Biochemist: The target is an AraC-like DNA-binding protein from Roseimicrobium: MSNRHPSQIPPAQRVAELIESSLENPPSLRALAQEVNMTPFQLSRLFRRYHGETIPGYIRRLRMARAASMLIKSNMMIGQISHAVGYQSLGAFVRGFTREIGKTPSVYRRETRANREKSGVLGLVAAWMHELCFPVMDVMKLCC

The starting antibody Fv, numbered sequentially along each chain, is: VH: EVQLVESGGGLVQPGGSLRLSCAASGFNFLIYIMHWVRQAPGKGLEWVAAINAFNGNTYYADSVKGRFTISADTSKNTAYLQMNSLRAEDTAVYYCSRYSSSTGLAVWGQGTLVTVSS VL: DIQMTQSPSSLSASVGDRVTITCRASQDIEGYFAWYQQKPGKAPKLLIYSATNLQSGVPSRFSGSRSGTDFTLTISSLQPEDFATYYCQQLDDGRLTFGQGTKVEIK

Predicted starting complex, target first:
Amino acid sequence: MSNRHPSQIPPAQRVAELIESSLENPPSLRALAQEVNMTPFQLSRLFRRYHGETIPGYIRRLRMARAASMLIKSNMMIGQISHAVGYQSLGAFVRGFTREIGKTPSVYRRETRANREKSGVLGLVAAWMHELCFPVMDVMKLCC
Amino acid sequence: EVQLVESGGGLVQPGGSLRLSCAASGFNFLIYIMHWVRQAPGKGLEWVAAINAFNGNTYYADSVKGRFTISADTSKNTAYLQMNSLRAEDTAVYYCSRYSSSTGLAVWGQGTLVTVSS
Amino acid sequence: DIQMTQSPSSLSASVGDRVTITCRASQDIEGYFAWYQQKPGKAPKLLIYSATNLQSGVPSRFSGSRSGTDFTLTISSLQPEDFATYYCQQLDDGRLTFGQGTKVEIK
Repeated sequence: MSNRHPSQIPPAQRVAELIESSLENPPSLRALAQEVNMTPFQLSRLFRRYHGETIPGYIRRLRMARAASMLIKSNMMIGQISHAVGYQSLGAFVRGFTREIGKTPSVYRRETRANREKSGVLGLVAAWMHELCFPVMDVMKLCC
Repeated sequence: EVQLVESGGGLVQPGGSLRLSCAASGFNFLIYIMHWVRQAPGKGLEWVAAINAFNGNTYYADSVKGRFTISADTSKNTAYLQMNSLRAEDTAVYYCSRYSSSTGLAVWGQGTLVTVSS
Repeated sequence: DIQMTQSPSSLSASVGDRVTITCRASQDIEGYFAWYQQKPGKAPKLLIYSATNLQSGVPSRFSGSRSGTDFTLTISSLQPEDFATYYCQQLDDGRLTFGQGTKVEIK
């Protein structure tokens, strides 16, 4: 459990944490501002000062980061990922992801996995030598 | 696994130039803010520069502004620090680090030594 | 610009001692504040983020607190591995500032 006391957390960090905890449906600017006892205008100025980006920009960045992670670490369909990060429309998600990341979600997944396979080839050979008798993974069942 | 590896350090004469690299693996650094922090021999930590590759914003310490340029190559998952007009006081170990608003500077490279000497 | 005044610059202590290190900000910090440990020849290690949150894997004898513009790192019972240099750090307007450092030495 965190040793954190909310009253001691700087306001900009508090707001970032609230956004992170509900990224698929974050609190409104008004609700965030109330949480830190500020006006929406004060909070917007503060957040830009400390994060270097607007609150909407921060939300977009975090959603894209989470989507990128889910694309690599899971086999979820692109539509499932878009919903999980808070998009109502798959089309809006795909356009936004492509604009910000530079590749479509499907291309990003395919190319990033291909690159990981290349960089992992020597590791797989070593693993085959050491885990020959434990068929937990498809790569390992040819060992031993 | 998440790793940062600095390279490009070495010996250079005053007024010279050097380019440092920070290669990231295990994460897409486009999504994080990357920082350079240096430490002169026997001295404390000094922040140098930052880049948010997602929105293109860059930030510099006053001591290096106009001489150093931070950049990123997203296709190589690598950040760079171009150092021009080097001075003896730029002699330091240069670290790169990944910044996250939820953890601060939790991931650091091993550092690369830059020596500026006649 | 926010200036960070870290004190003391060094201290000597024995294993088991309670150690307190303070950073004073020149104005309110409304963004980010952190504490780092550094041992010779190694990169810094994050201990505390957001002024009070213990980083994963850091022993519970470390704690951070804030009172106004004063930020405090406390080691409740100093261990042999805690002899190191400690730095505070803040973020303002996209720029980081480190304190001057506190070297904790064995008495």

Structural biologist: Every structure and outcome here comes from prediction, with no affinity measured.

Biochemist: The first round combines H:L30->F, H:N55->Y, H:S101->A and L:Y32->P, with H: and L: marking the heavy and light chains. Is this a stronger or a weaker binder?

Structural biologist: A stronger one, as predicted, so it becomes the template. Target residues go unprefixed. In CDR-H2, H:Y55 reaches much further than the asparagine, lying against G57 and R61 and hydrogen-bonding to R60 and the G57 backbone. H:A101 keeps a backbone bond to Q13 and trades a hydrogen bond with Y58 for packing against H51 and Y58. L:P32 still meets Q13 and H51 but lacks the tyrosine's bond to H51, while H:F30 leaves I101 and only grazes E100. No substitution can be credited alone.

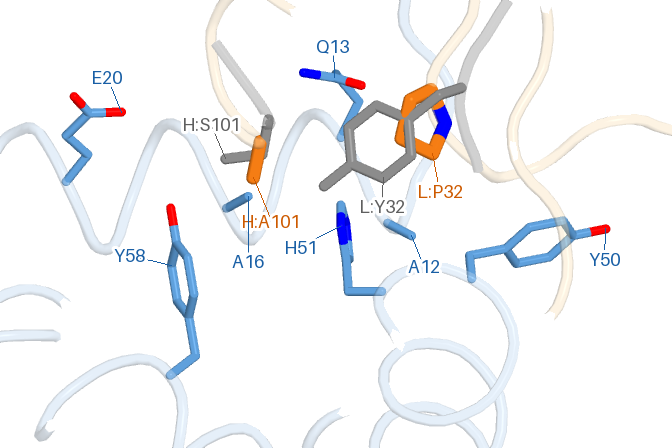
H:S101->A and L:Y32->P near Q13, H51 and Y58, with old side chains gray, new ones orange and target residues blue. Only one of the repeated predictions is pictured each time, with dashes for its possible hydrogen bonds; only those that persist from model to model count as bonds in the text.

Biochemist: Which way does affinity move with L:E30->Q?

Structural biologist: Upward, in the prediction, and this is the new template. Both residues rest against P11, L46 and Y50 from CDR-L1 and share a backbone hydrogen bond with A12. Those neighbors are largely nonpolar, so a neutral amide probably costs less to bury than a carboxylate.

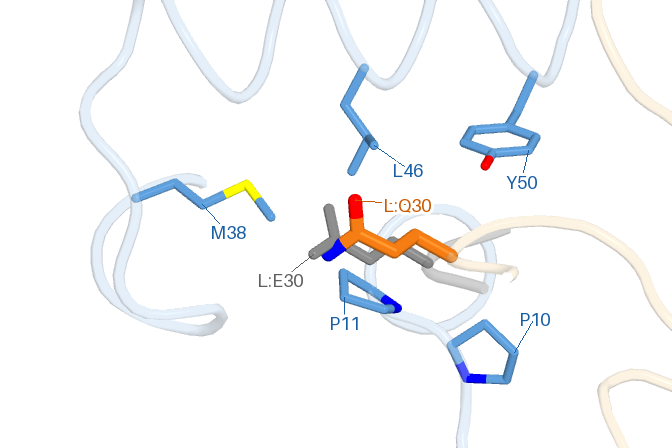
L:E30->Q beside P11, L46 and Y50.

Biochemist: Would H:I31->R, H:Y59->P and L:P32->A make a stronger or a weaker candidate?

Structural biologist: Much weaker, the modelling suggests. H:R31 keeps its contacts with R61 and A65 and adds L62, but L:A32 loses the proline's hold on Q13, Y50 and H51, and H:P59 loses a faint contact with G52. The binder shifts, and H:Y55 no longer bonds to G57. An arginine near R61 could be unfavorable, though the substitutions aren't separated.

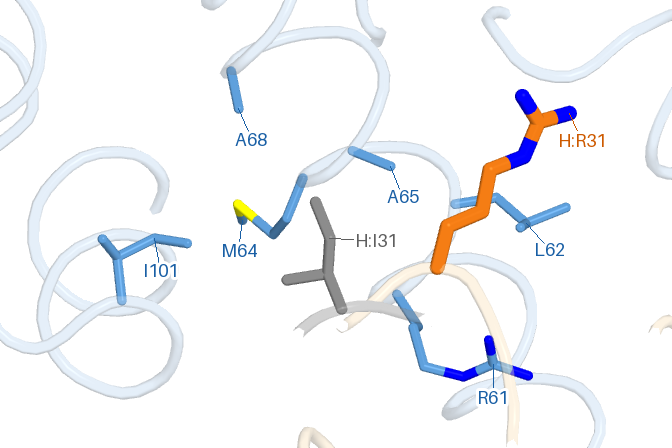
H:I31->R near R61, L62 and A65.

Biochemist: Is the L:D28->W variant stronger or weaker than the template?

Structural biologist: Far weaker by prediction. Aspartate and tryptophan alike only brush Y50, so the large ring gains nothing, and L:P32 loses its contact with Y50. CDR-L1 may be disturbed, but the contacts hardly explain so large a drop.

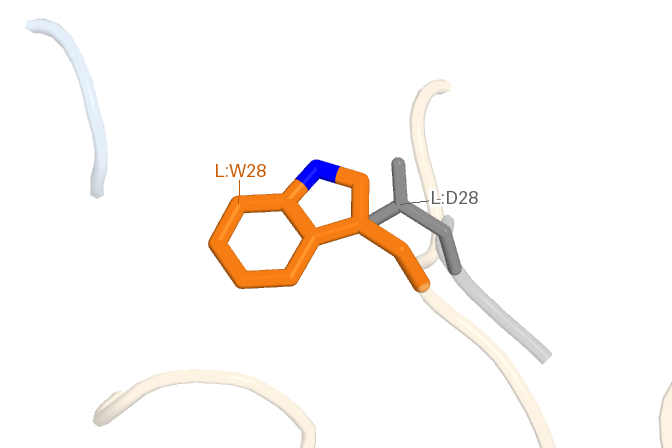
L:D28->W, with no target residue close enough to draw.

Biochemist: Where does L:P32->S send the affinity?

Structural biologist: Sharply downward, as computed. Proline nestles against Q13, Y50 and H51, whereas serine only skims Q13 and H51. Elsewhere, H:Y99 gains a bond to H51, but H:Y55 comes off R61 and L:A51 off P10. The proline ring likely provides both a compact nonpolar surface and a stiffer loop.

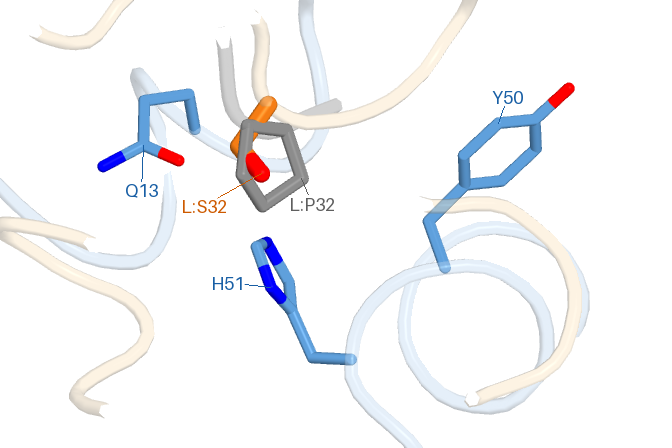
L:P32->S beside Q13, Y50 and H51.

Biochemist: Does H:Y32->L give a better or a poorer candidate?

Structural biologist: A much poorer one, going by the prediction. This CDR-H1 tyrosine has only marginal contact with R61 and A65, and leucine has nothing steady. Yet the binder repositions, bringing H:F29 onto I101 and Y108 while H:Y55 leaves R61. I infer that the tyrosine supports the loop's shape.

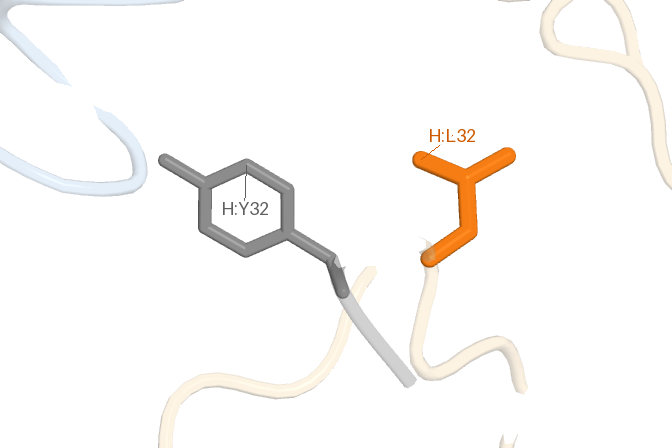
H:Y32->L, with the old binder overlaid on the new pose and no target residue near enough to draw.

Biochemist: Which describes L:L91->I, stronger or weaker?

Structural biologist: Weaker, in the model. Either side chain in CDR-L3 just grazes Y50. The heavy chain gains hydrogen bonds to H51, G52 and E53, but H:N28 loses its bond to Y108 and L:Q30 stops lying against Y50. Branching nearer the backbone may nudge the surrounding loops.

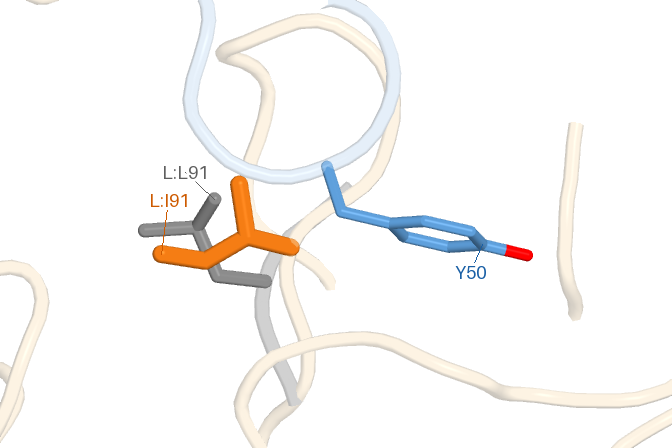
L:L91->I near Y50.

Biochemist: How does affinity respond to H:A101->S, L:P32->Y and L:L91->N?

Structural biologist: It is predicted to fall steeply. No reliable binding arrangement emerges, so there are no new contacts to inspect. The first two substitutions restore starting residues where alanine and proline both fit against H51, and the third puts a polar group in place of leucine. Any of them could contribute.

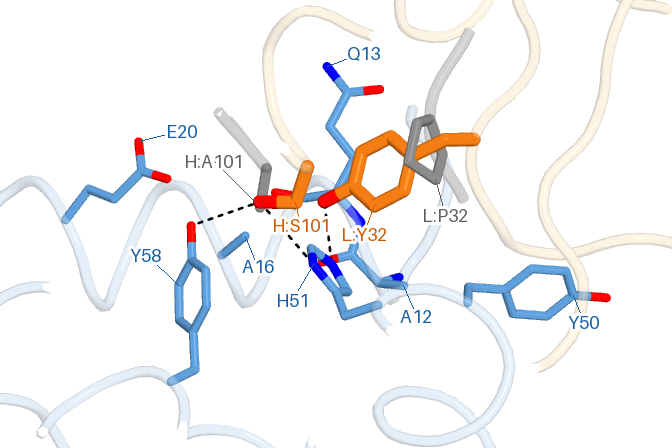
L:P32->Y and H:A101->S near Q13, Y50, H51 and Y58.

Biochemist: Would L:G31->H be a stronger or a weaker candidate?

Structural biologist: Far weaker, it seems from the prediction. Glycine sits lightly among P10, A12, Q13 and Y50. Histidine makes firmer contact with Y50, but H:I33 leaves R61, and the backbone bond from H:A101 to Q13 goes, although L:F33 gains one. There is probably too little room for the ring.

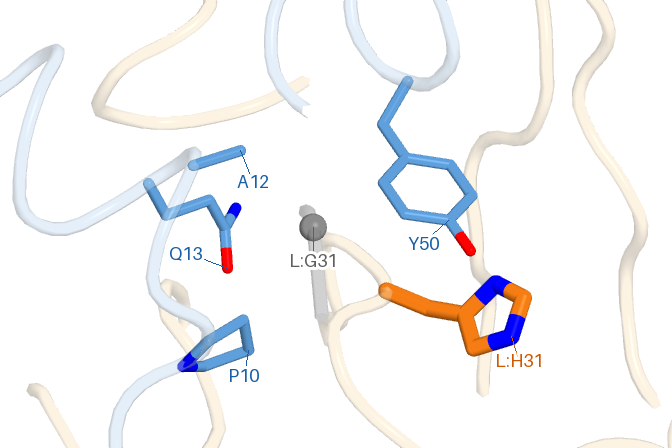
L:G31->H among P10, A12, Q13 and Y50.

Biochemist: Is L:S50->F a tighter or a looser binder?

Structural biologist: A far looser one is expected, and the model cannot place it with confidence. This CDR-L2 serine sits against Q13 and hydrogen-bonds to it. Phenylalanine removes the hydroxyl and adds considerable bulk, plausibly crowding Q13.

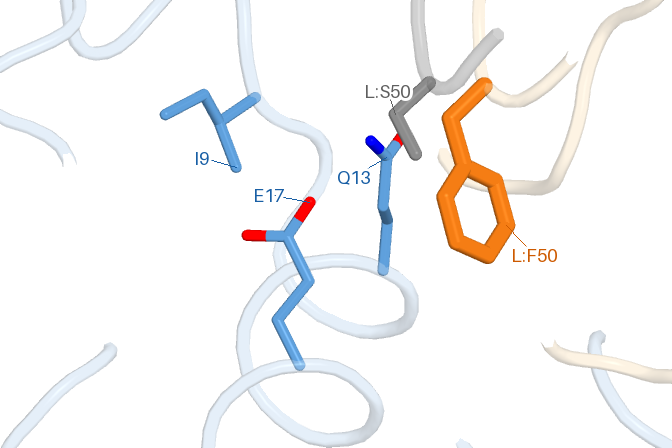
L:S50->F near I9, Q13 and E17.

Biochemist: Which direction does affinity take with H:N28->P, H:A101->S, L:Q30->D and L:N53->Y?

Structural biologist: Far downward in the prediction, with no trustworthy pose. In the template, H:N28 bonds to Y108, L:N53 bonds to E17, and H:A101 rests against H51 and Y58. Aspartate would also return a charge to the patch of P11, L46 and Y50. The blame can't be divided.

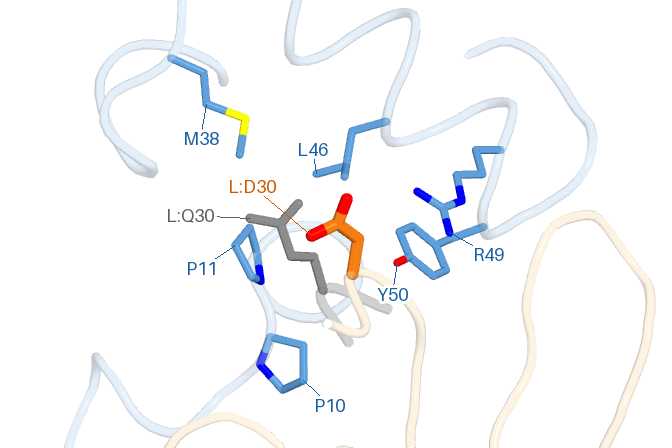
L:Q30->D near P11, L46 and Y50, with the variant overlaid on the earlier pose.

Biochemist: Does H:I31->Q strengthen or weaken the candidate?

Structural biologist: It is predicted to strengthen it, and the variant becomes the template. Like isoleucine, glutamine touches A65 and makes a backbone bond to R61. The differences lie elsewhere: H:F30 now makes those same contacts, and H:Y59 bonds to the G52 backbone, while H:N28 releases Y108 and H:I33 leaves R61. CDR-H1 may settle better with this neutral, flexible side chain, and the Y108 bond appears dispensable.

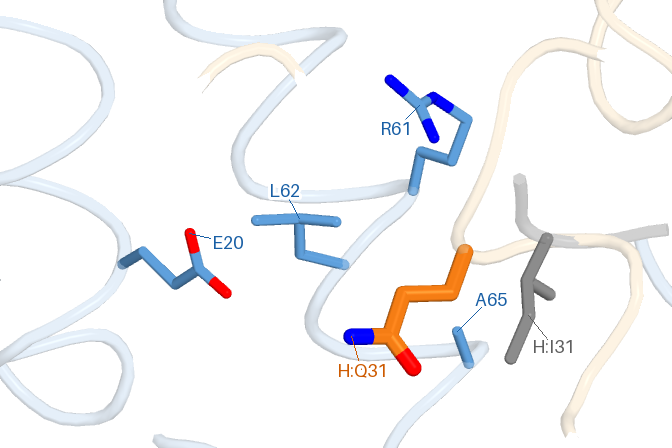
H:I31->Q near R61, L62 and A65, with the old binder overlaid on the new pose.

Biochemist: With L:I29->H, L:S50->A and L:N53->S, is the binder stronger or weaker?

Structural biologist: Stronger, as modelled, and all three carry into the template. L:H29 brushes Y50 as isoleucine does. L:A50 gives up the serine's hydrogen bonds to Q13 and E17 but stays against Q13, bonding through the backbone. L:S53 drops the asparagine's contact with R4. These contacts don't explain the gain, but they suggest that small size matters more than a hydroxyl at L:50.

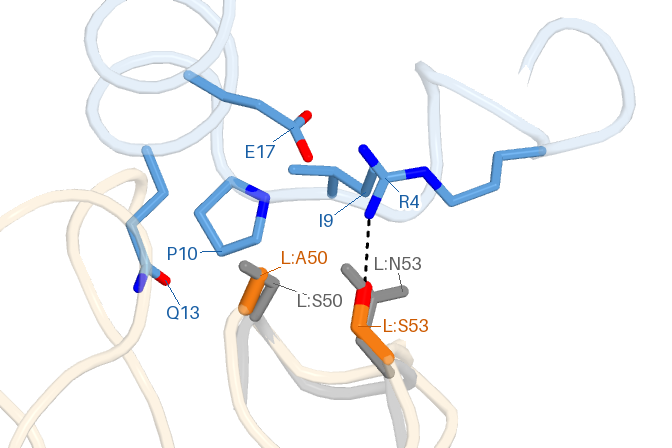
L:S50->A and L:N53->S near R4, Q13 and E17.

Biochemist: Which way do H:Y55->H, H:S102->A and L:A51->G move the affinity?

Structural biologist: Downward, by prediction. H:H55 keeps G57 and gains a bond to E53, but loses the tyrosine's contacts with R60 and R61. H:A102 still touches E17 but cannot bond to E20, and L:G51 has no methyl group to offer P10. Each gives something up, so none can be singled out.

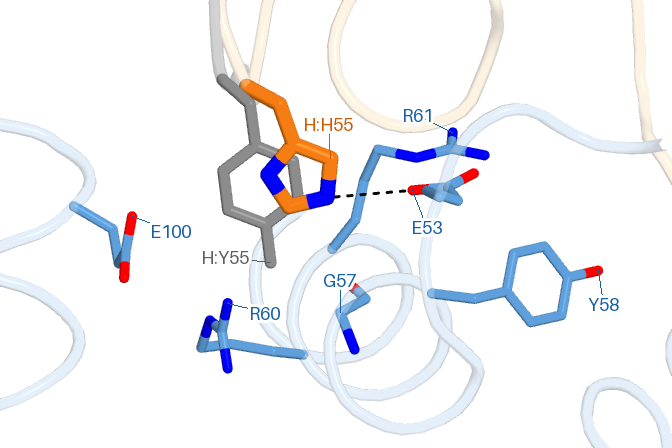
H:Y55->H near E53, G57, R60 and R61.

Biochemist: Would H:F54->N, L:Q30->I and L:F33->E yield a stronger or a weaker candidate?

Structural biologist: A much weaker one, the prediction says, with no dependable complex. Asparagine is a poor replacement for a ring that covers R61, M64, E100 and I101. Isoleucine changes the shape presented to P11 and L46, and glutamate adds charge at a residue whose backbone bonds to Q13. Their separate effects are unknown.

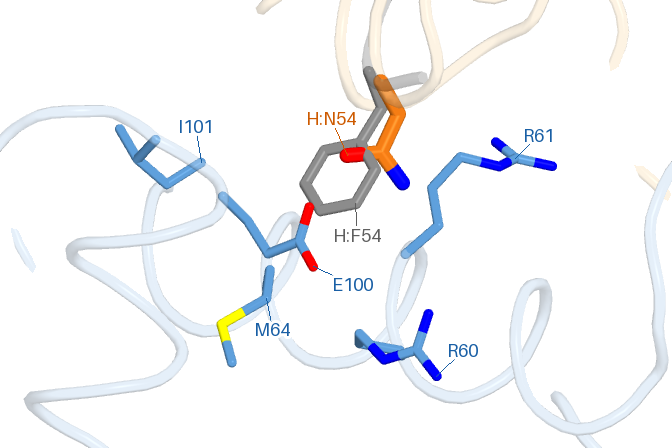
H:F54->N near R61, M64, E100 and I101, with the variant overlaid on the earlier pose.

Biochemist: Which design comes out best overall?

Structural biologist: The template from round thirteen, which has a confidently modelled interface and is predicted to bind far better than the start: VH: EVQLVESGGGLVQPGGSLRLSCAASGFNFFQYIMHWVRQAPGKGLEWVAAINAFYGNTYYADSVKGRFTISADTSKNTAYLQMNSLRAEDTAVYYCSRYSASTGLAVWGQGTLVTVSS VL: DIQMTQSPSSLSASVGDRVTITCRASQDHQGPFAWYQQKPGKAPKLLIYAATSLQSGVPSRFSGSRSGTDFTLTISSLQPEDFATYYCQQLDDGRLTFGQGTKVEIK

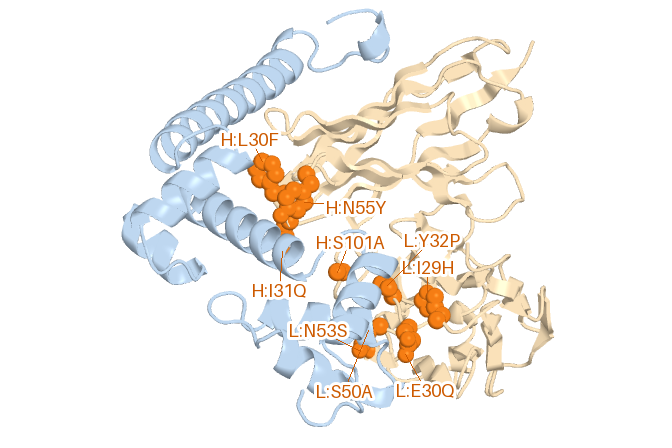
The whole final complex, with the target pale blue, the binder pale orange and side chains that differ from the start as orange spheres.

Biochemist: What does this target want from a binder?

Structural biologist: Around R61, the predictions favor aromatic rings, with H:F54 reaching M64 and I101, H:Y55 reaching G57 and R60, and H:F30 against A65. Neutral H:Q31 beside them is supported by a single substitution.

Around Q13, Y50 and H51, they favor compact residues, namely L:G31, L:P32, L:A50 and H:A101, though both alanines arrive with other changes. Neutral L:Q30 suits P11 and L46. Polar contacts complete the interface: L:D92 forms a salt bridge with R49, the CDR-L3 backbone pairs with R49 and Y50, and H:S102 bonds to E20.

The predictions disfavor large rings at L:28, L:31 and L:50, negative charge at L:30 and serine at L:32. They also favor keeping H:Y32 and L:L91, despite how little either touches the target.